The target is an anti-anti-sigma factor from Nonomuraea pusilla, or possibly one domain of it, and the binder is a nanobody.

Target: MTAAGAGRRGAPAGTAPSCHLLHADDLVRVTCTRGSGPSVVRLAGEVDASNAAEVGRALARARQIDELIVLDAAGLAFVDVAGVRTLARFCREGWTRLDNVPPRMMRLLRVLNWPLV

Starting nanobody: QVQLVESGGGLVQAGDSLRLSCAASGRTEDLPALGWFRQALGKEREFVAVISRSGRYTYYTDSVKGRFTISRDNAKNTVYLQMNSLKPEDTAVYYCARVLVIINSGGGILVSYDYWGQGTQVTVSS

The predicted pose of the binder on its target:
Amino acid sequence: MTAAGAGRRGAPAGTAPSCHLLHADDLVRVTCTRGSGPSVVRLAGEVDASNAAEVGRALARARQIDELIVLDAAGLAFVDVAGVRTLARFCREGWTRLDNVPPRMMRLLRVLNWPLV
Amino acid sequence: QVQLVESGGGLVQAGDSLRLSCAASGRTEDLPALGWFRQALGKEREFVAVISRSGRYTYYTDSVKGRFTISRDNAKNTVYLQMNSLKPEDTAVYYCARVLVIINSGGGILVSYDYWGQGTQVTVSS
């Protein structure tokens, strides 16, 4: 067998090789996109006490990729105190940029006395 | 424990330059990002600049872009803020701190940090 027909091509440009699923459950998807800038982790759905631990483990795996992780919360429809504590712990373990933070998450961060300027 | 010591402040005239230093000691592996903040008399503390451990990622508040440059020397565990074209509104106590997160919110950029230094005074006279 030559490799011509089965020549395993590198992934074509624009296919999902740049986007990796880190975790999915009935409430949330956590995906990571790699590119020329910092890795972007996207949260889509809801994070609460029932799944916060699994989300935390997914975030920890992303942390091993780059010194700066962008966490994009545009798709985060709901978060409670357990979810915010998990995200806060992730931020203390490394450097994070939070994009598109929902108002509820901002209020909870302030309630947890996170210093912000 | 991590200790941060700022130095290099002083009294200068508008248009002058200064370089601030932030020397880190102790468990410096706990410092993935270091940044500069400042607080003018009667004002709230504000973010100035941040640099990652590798130096690859930097961010600046808009009022200092093009005038201030953050850099680091990992062999000395030291972060620098080169301040050029200083203005009276740059007058403040400058603090070095560990940066945890930068938040893009609807009202601008917010930064979460832990304070580690006592600050160094920069005074720019007109």

The target's site includes a strand from Gly94 to Asp99, neighboring helices, a loop around Glu67 and the tail from Trp114 to Val117. Numbering is sequential along each chain, not by an antibody scheme. All structures and binding effects are computed, not measured, and may be mistaken.

Each mutant is compared with the reference, the best design so far. Changed residues are always the binder's, and the residues they touch are the target's.

What follows from changing tyrosine 57 to asparagine, arginine 98 to glutamate and serine 112 to glutamate? Tyr57 in CDR2 hydrogen-bonds to Asp66 and rests on Pro38, Glu67, Leu68 and Trp95. In CDR3, Arg98 and Ser112 bond to the backbones of Arg92 and Pro115. The mutant is predicted to bind far worse. No reliable pose emerges, perhaps because three contact points are disturbed together.

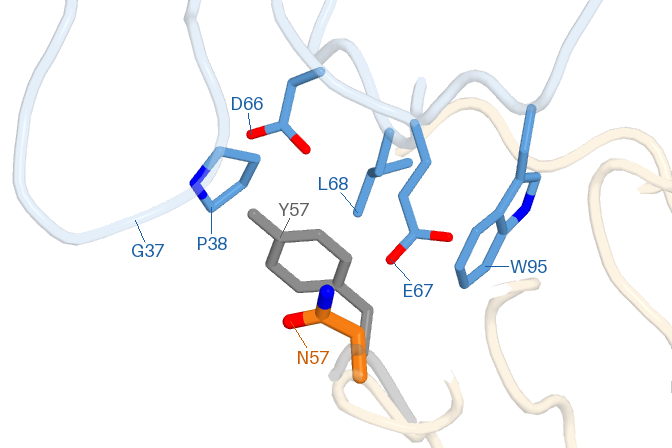
Tyrosine 57 to asparagine, overlaid on the reference pose near target Asp66, Glu67 and Trp95, with the old side chain gray, the new orange and the target blue. Only one of the repeated predictions is pictured each time, with dashes for its possible hydrogen bonds; some don't hold up in repeat predictions, and the text doesn't count them.

How do valine 50 to methionine, serine 54 to histidine and serine 112 to leucine fare? Val50 lies on Trp95, Ser54 bonds to Glu67, and Ser112 to Pro115. They come out behind in the prediction. Met50 stays on Trp95 and Leu112 meets Trp114, Pro115 and Leu116, but both serine side-chain bonds vanish, as does binder Asn104's bond to Asp99. The added packing may not repay those losses.

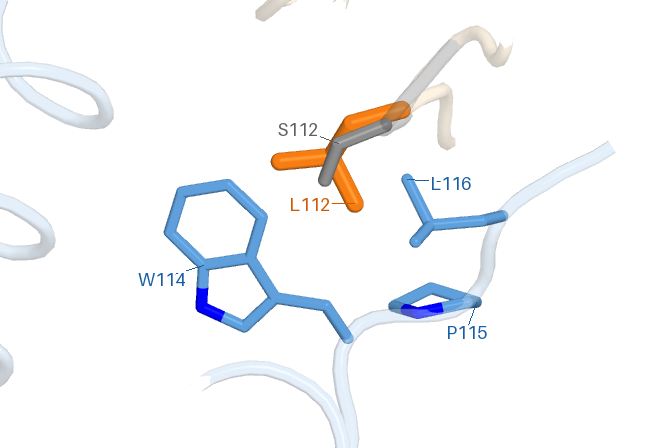
Serine 112 to leucine, beside target Trp114, Pro115 and Leu116.

What about serine 52 to asparagine, valine 111 to threonine and serine 112 to isoleucine? Ser52 bonds to Glu67 and touches Trp95, Val111 pairs backbones with Val117, and Ser112 bonds to Pro115. The set is predicted to be very damaging. With no dependable pose to inspect, the cause stays open.

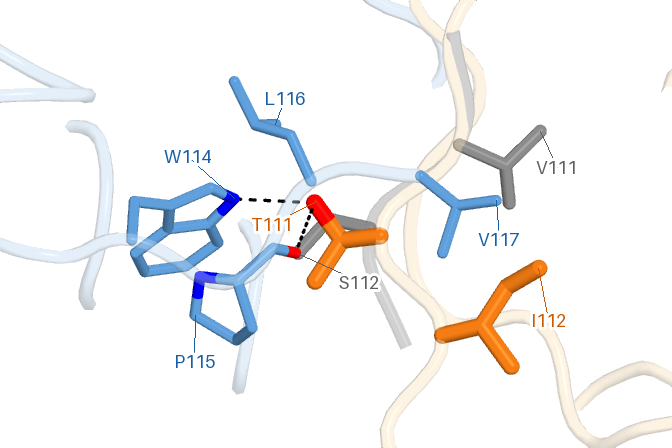
Valine 111 to threonine and serine 112 to isoleucine, along target Trp114 to Val117.

What is the effect of alanine 33 to lysine, tyrosine 57 to leucine and valine 101 to leucine? Ala33 in CDR1 touches Trp95, Tyr57 spans the Asp66 loop and Trp95, and Val101 contacts Cys91, Thr96, Leu98 and Trp114. The mutant is predicted to bind better and becomes the reference. In a shifted pose, Lys33 bonds to the backbones of Cys91 and Gly94, while Leu57 retains Glu67 and Trp95. Leu101 reaches Ala88 and Leu109 alongside Cys91 and Leu98. Lysine's amine suits backbone carbonyls, and leucine may fill the hydrophobic pocket more fully, though neither is tested alone.

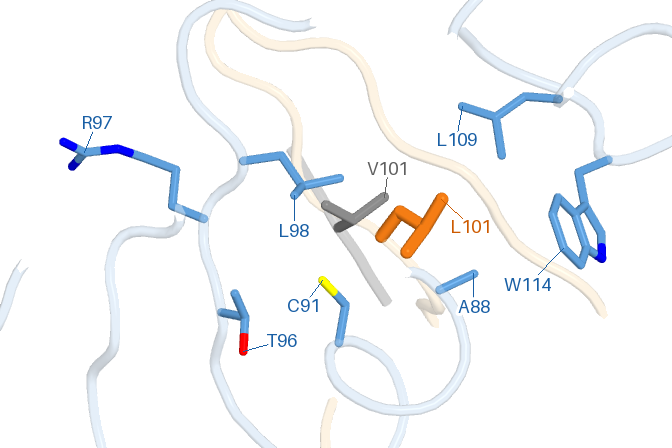
Valine 101 to leucine, among target Ala88, Cys91, Leu98 and Leu109.

Where do isoleucine 51 to valine and tyrosine 113 to asparagine lead? Ile51 only grazes Trp95, while Tyr113 rests against Pro115 and Val117. The pair is predicted to diminish binding. Val51 remains marginal and Asn113 hardly reaches either partner, so losing the ring's cover over the nonpolar tail is the likelier cause.

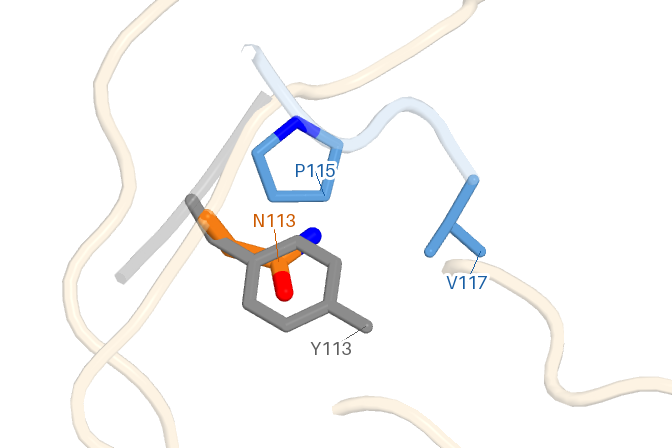
Tyrosine 113 to asparagine, near target Pro115 and Val117.

What happens with serine 52 to leucine and isoleucine 109 to valine? Ser52 now sits against Trp95, and Ile109 just brushes Val117. The mutant falls behind in the prediction. Leu52 still meets Trp95 and Val109 remains peripheral, but binder Val50 loses Trp95, and binder Pro32 and Tyr113 each lose a contact. Extra bulk at 52 may displace its neighbors.

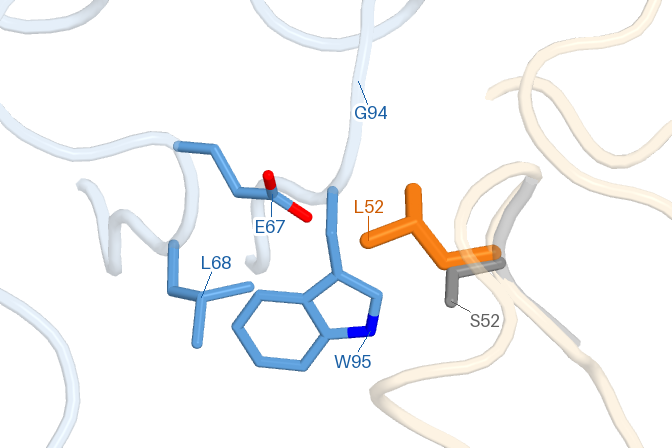
Serine 52 to leucine, near target Glu67, Leu68 and Trp95.

How does serine 52 to arginine work with serine 112 to threonine? These serines touch Trp95 and bond to Pro115, respectively. Predicted binding is far worse. Arg52 stays on Trp95, Thr112 trades the bond for contact with Leu116, and binder Leu101 loses target Leu109. Crowding at 52 is again plausible.

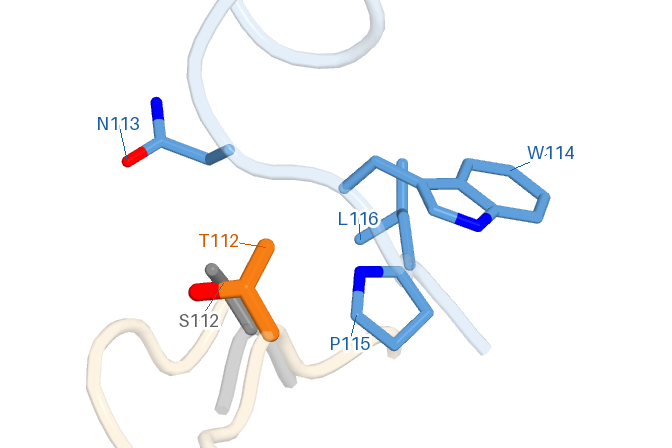
Serine 112 to threonine, beside target Asn113 to Leu116.

What comes of lysine 33 to alanine, isoleucine 109 to arginine and serine 112 to aspartate? Lys33 bonds to Cys91 and Gly94, Ile109 skims Val117, and Ser112 bonds to Pro115. The changes are predicted to be severely damaging, and no trustworthy pose results. Alanine cannot make lysine's bonds, and aspartate cannot donate one to a carbonyl, so both may contribute.

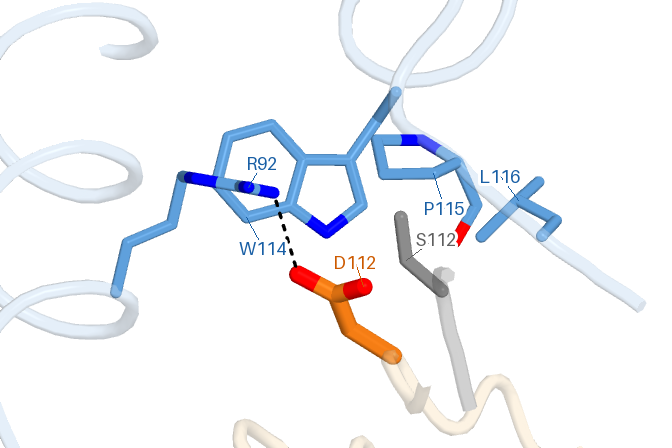
Serine 112 to aspartate, near target Arg92, Trp114 and Pro115.

What do proline 32 to valine and serine 105 to arginine do? Pro32 lies against Glu93, while Ser105 has no lasting target contact. The pair is predicted to boost binding and is kept in the reference. Val32 touches both Glu93 and Gly94, Arg105 grazes Met106, and binder Asn104 bonds to Asp99. Both loops may settle more closely, though the two effects cannot be separated.

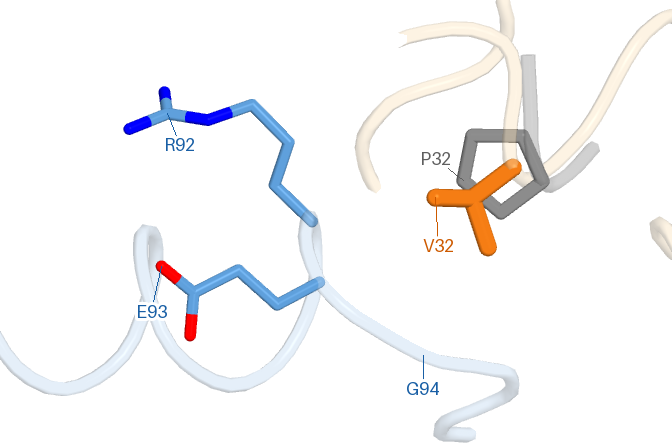
Proline 32 to valine, beside target Arg92, Glu93 and Gly94.

What if the changes are lysine 33 to alanine, leucine 101 to glycine and serine 112 to aspartate? Lys33 and Ser112 bond to the target backbone, and Leu101 sits among Ala88, Cys91, Leu98, Leu109 and Trp114. This mutant comes out far behind in the prediction, without a credible pose. Glycine would leave the pocket empty, but the other two changes have already appeared together in a heavy loss.

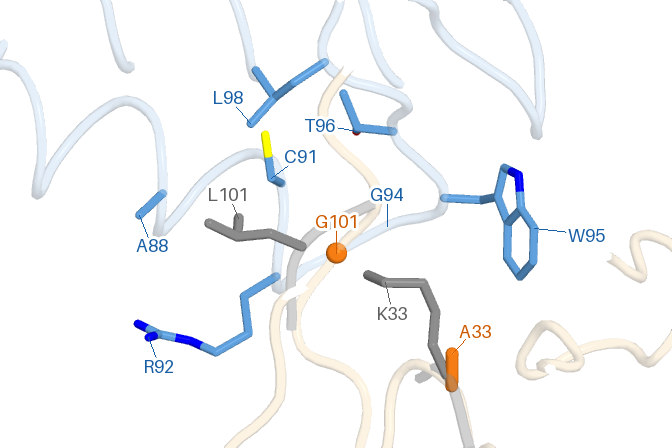
Leucine 101 to glycine and lysine 33 to alanine, overlaid on the reference pose near target Cys91, Gly94, Trp95 and Leu98.

How do leucine 101 to valine, asparagine 104 to phenylalanine and serine 112 to asparagine compare? Leu101 occupies the pocket, Asn104 touches Arg97 and bonds to Asp99 and the Leu98 backbone, and Ser112 bonds to Pro115. They are predicted to diminish binding sharply. Val101 reaches only Cys91 and Trp114, Phe104 keeps the backbone pairing but loses Asp99, and Asn112 merely rests on Trp114. An underfilled pocket and missing polar bonds probably add up.

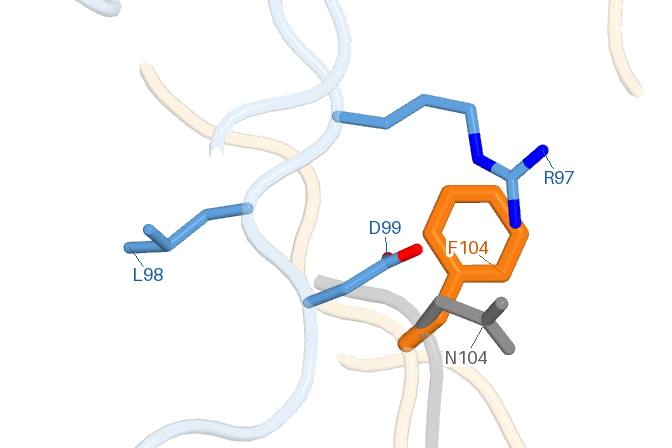
Asparagine 104 to phenylalanine, beside target Arg97, Leu98 and Asp99.

What results from lysine 33 to asparagine with tyrosine 113 to glycine? Lys33 bonds to Cys91 and Gly94 and lies on Trp95, while Tyr113 covers Pro115 and Val117. The prediction puts this mutant far behind. The shorter Asn33 loses Cys91, Gly113 has no stable contact, and the pose shifts, breaking binder Ile102's backbone pairing with Leu98. Weakening two separate anchors may let the binder slide.

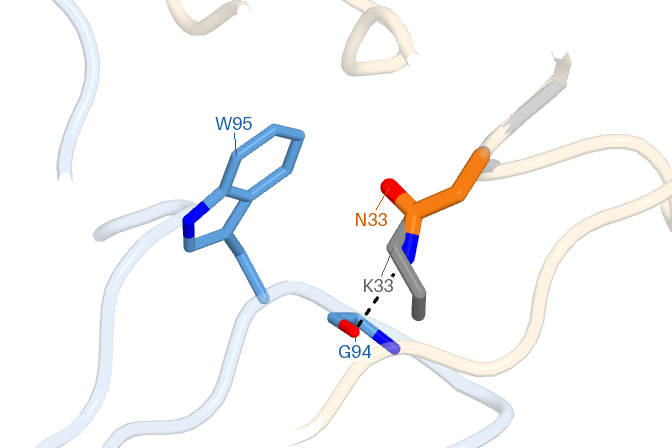
Lysine 33 to asparagine near target Gly94 and Trp95, with the old binder overlaid on the new pose.

What about leucine 110 to arginine, serine 112 to threonine and tyrosine 113 to phenylalanine? Leu110 touches Val117, Ser112 bonds to Pro115, and Tyr113 contacts both. The combination is predicted to be advantageous and becomes the reference. Arg110 lies along Leu116 and Val117 and bonds to the latter's backbone, where a positive charge may suit the chain's end. Thr112 meets Trp114 and Leu116, and Phe113 keeps Val117. Ser112's bond is therefore dispensable here, which points toward Arg52 in the earlier threonine mutant's loss.

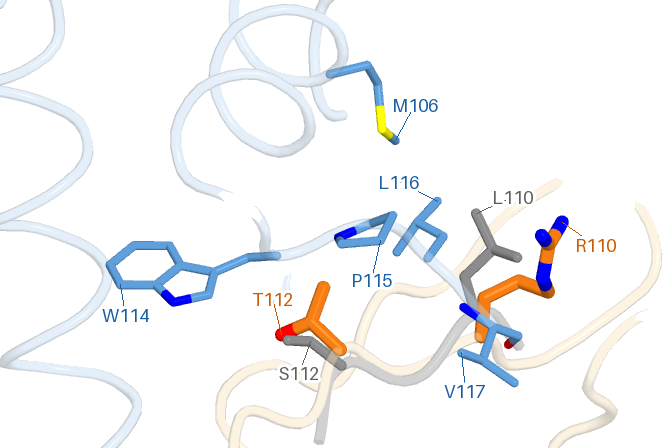
Leucine 110 to arginine and serine 112 to threonine, near target Met106 and Trp114 to Val117.

How does valine 50 to phenylalanine fare with leucine 100 to valine? Val50 touches Trp95, and Leu100 lies against Arg92 and Trp114. The mutant is predicted to bind much worse. Val100 no longer reaches Trp114, and although Phe50 stays on Trp95, binder Tyr59 loses its bond to Arg97. Too little bulk at 100 and too much at 50 could both matter.

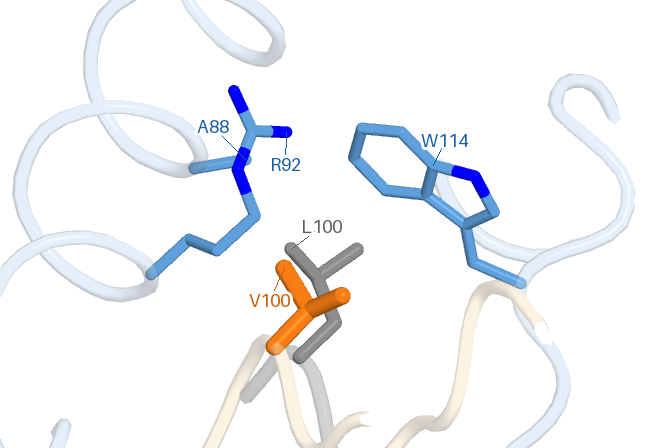
Leucine 100 to valine, near target Ala88, Arg92 and Trp114.

What happens on changing arginine 105, arginine 110 and aspartate 114 each to asparagine? Arg105 now rests on Met106 and Leu116, Arg110 holds Leu116 and Val117, and Asp114 brushes Arg92. The set is predicted to be damaging. Asn105 moves to bond with the backbones of target Asn100 and Val101, Asn110 keeps arginine's contacts, and Asn114 has no regular partner. Binder Ile103 loses Leu116 and binder Asn104 its Asp99 bond. With bonds gained as well as lost, the contacts give no clear explanation.

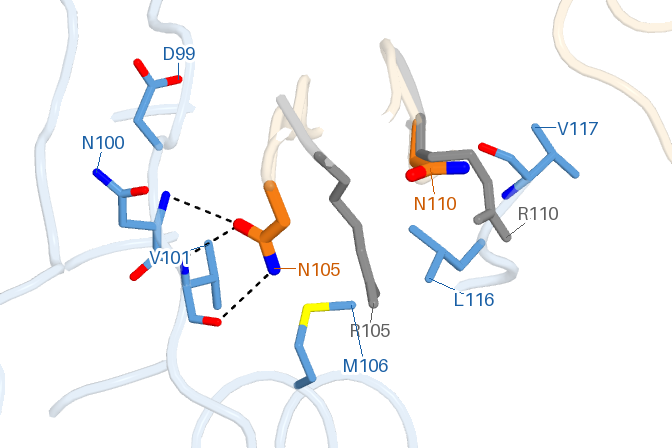
Arginines 105 and 110 to asparagine, near target Asn100, Val101, Met106, Leu116 and Val117.

What follows from lysine 33 to leucine and tyrosine 59 to leucine? Both original residues lie on Trp95, with Lys33 bonding to Cys91 and Gly94, and Tyr59 to Arg97. Predicted binding is greatly diminished, and no convincing pose is found. Leucine side chains cannot hydrogen-bond, so hydrophobic contact alone seems insufficient for this pair.

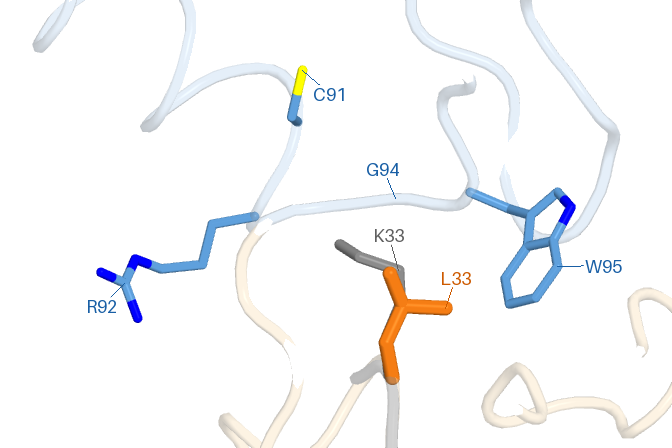
Lysine 33 to leucine, overlaid on the reference pose near target Cys91, Gly94 and Trp95.

Where do isoleucine 51 to leucine, tyrosine 59 to aspartate and aspartate 114 to glycine lead? Ile51 and Asp114 lightly touch Trp95 and Arg92, respectively, while Tyr59 lies on Trp95 and Arg97 and bonds to the latter. The mutant is predicted to bind far worse. Leu51 stays marginal, Gly114 has no firm contact, and Asp59 scarcely reaches either partner. Its charge could complement Arg97, but it is probably too short to replace the ring.

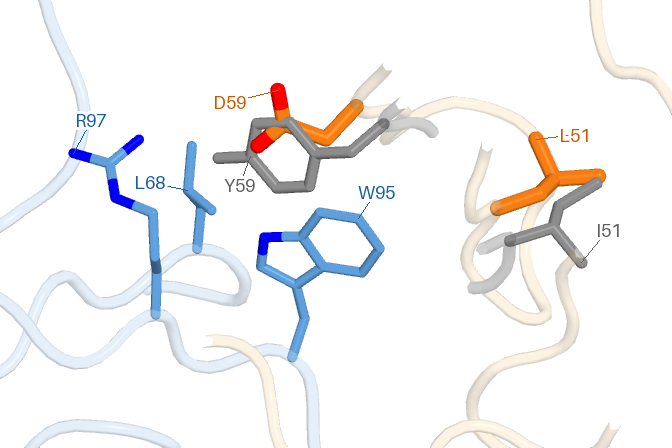
Tyrosine 59 to aspartate and isoleucine 51 to leucine, near target Leu68, Trp95 and Arg97.

The best design overall carries Val32, Lys33, Leu57, Leu101, Arg105, Arg110, Thr112 and Phe113. It is predicted to bind far better than the start, with a confidently modelled interface.

Final nanobody: QVQLVESGGGLVQAGDSLRLSCAASGRTEDLVKLGWFRQALGKEREFVAVISRSGRLTYYTDSVKGRFTISRDNAKNTVYLQMNSLKPEDTAVYYCARVLLIINRGGGIRVTFDYWGQGTQVTVSS

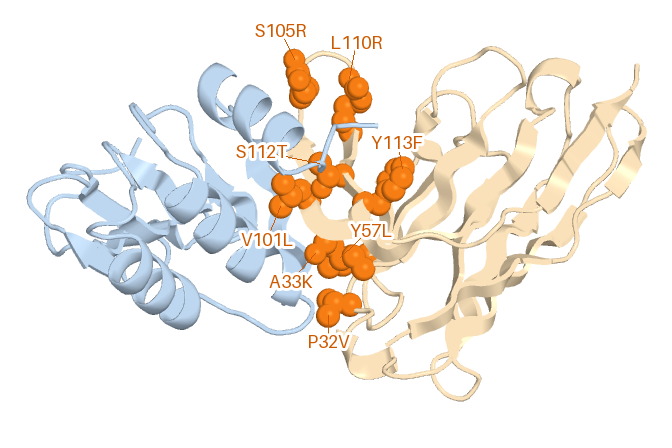
The final complex, with the target pale blue, the binder pale orange and side chains that differ from the start as orange spheres.

The predictions favor a binder that surrounds target Trp95, with compact side chains at 50 and 52, leucine at 57 and a tyrosine at 59 that also bonds to Arg97. A long hydrogen-bond donor at 33 reaches the target's Cys91 and Gly94 backbones. In CDR3, they favor leucines at 100 and 101 for the hydrophobic surface around target Cys91, Leu98 and Trp114, backbone pairing from 102 and 104 to Leu98, and asparagine at 104 for Asp99. The target's tail is best served by arginines at 105 and 110, backbone pairing at 111, threonine at 112 and an aromatic ring at 113.

They disfavor added bulk at 50 or 52, smaller residues at 100, 101 or 113, acidic residues at 112, and replacing Lys33 or Tyr59. Because every mutant combines changes, these preferences remain inferences.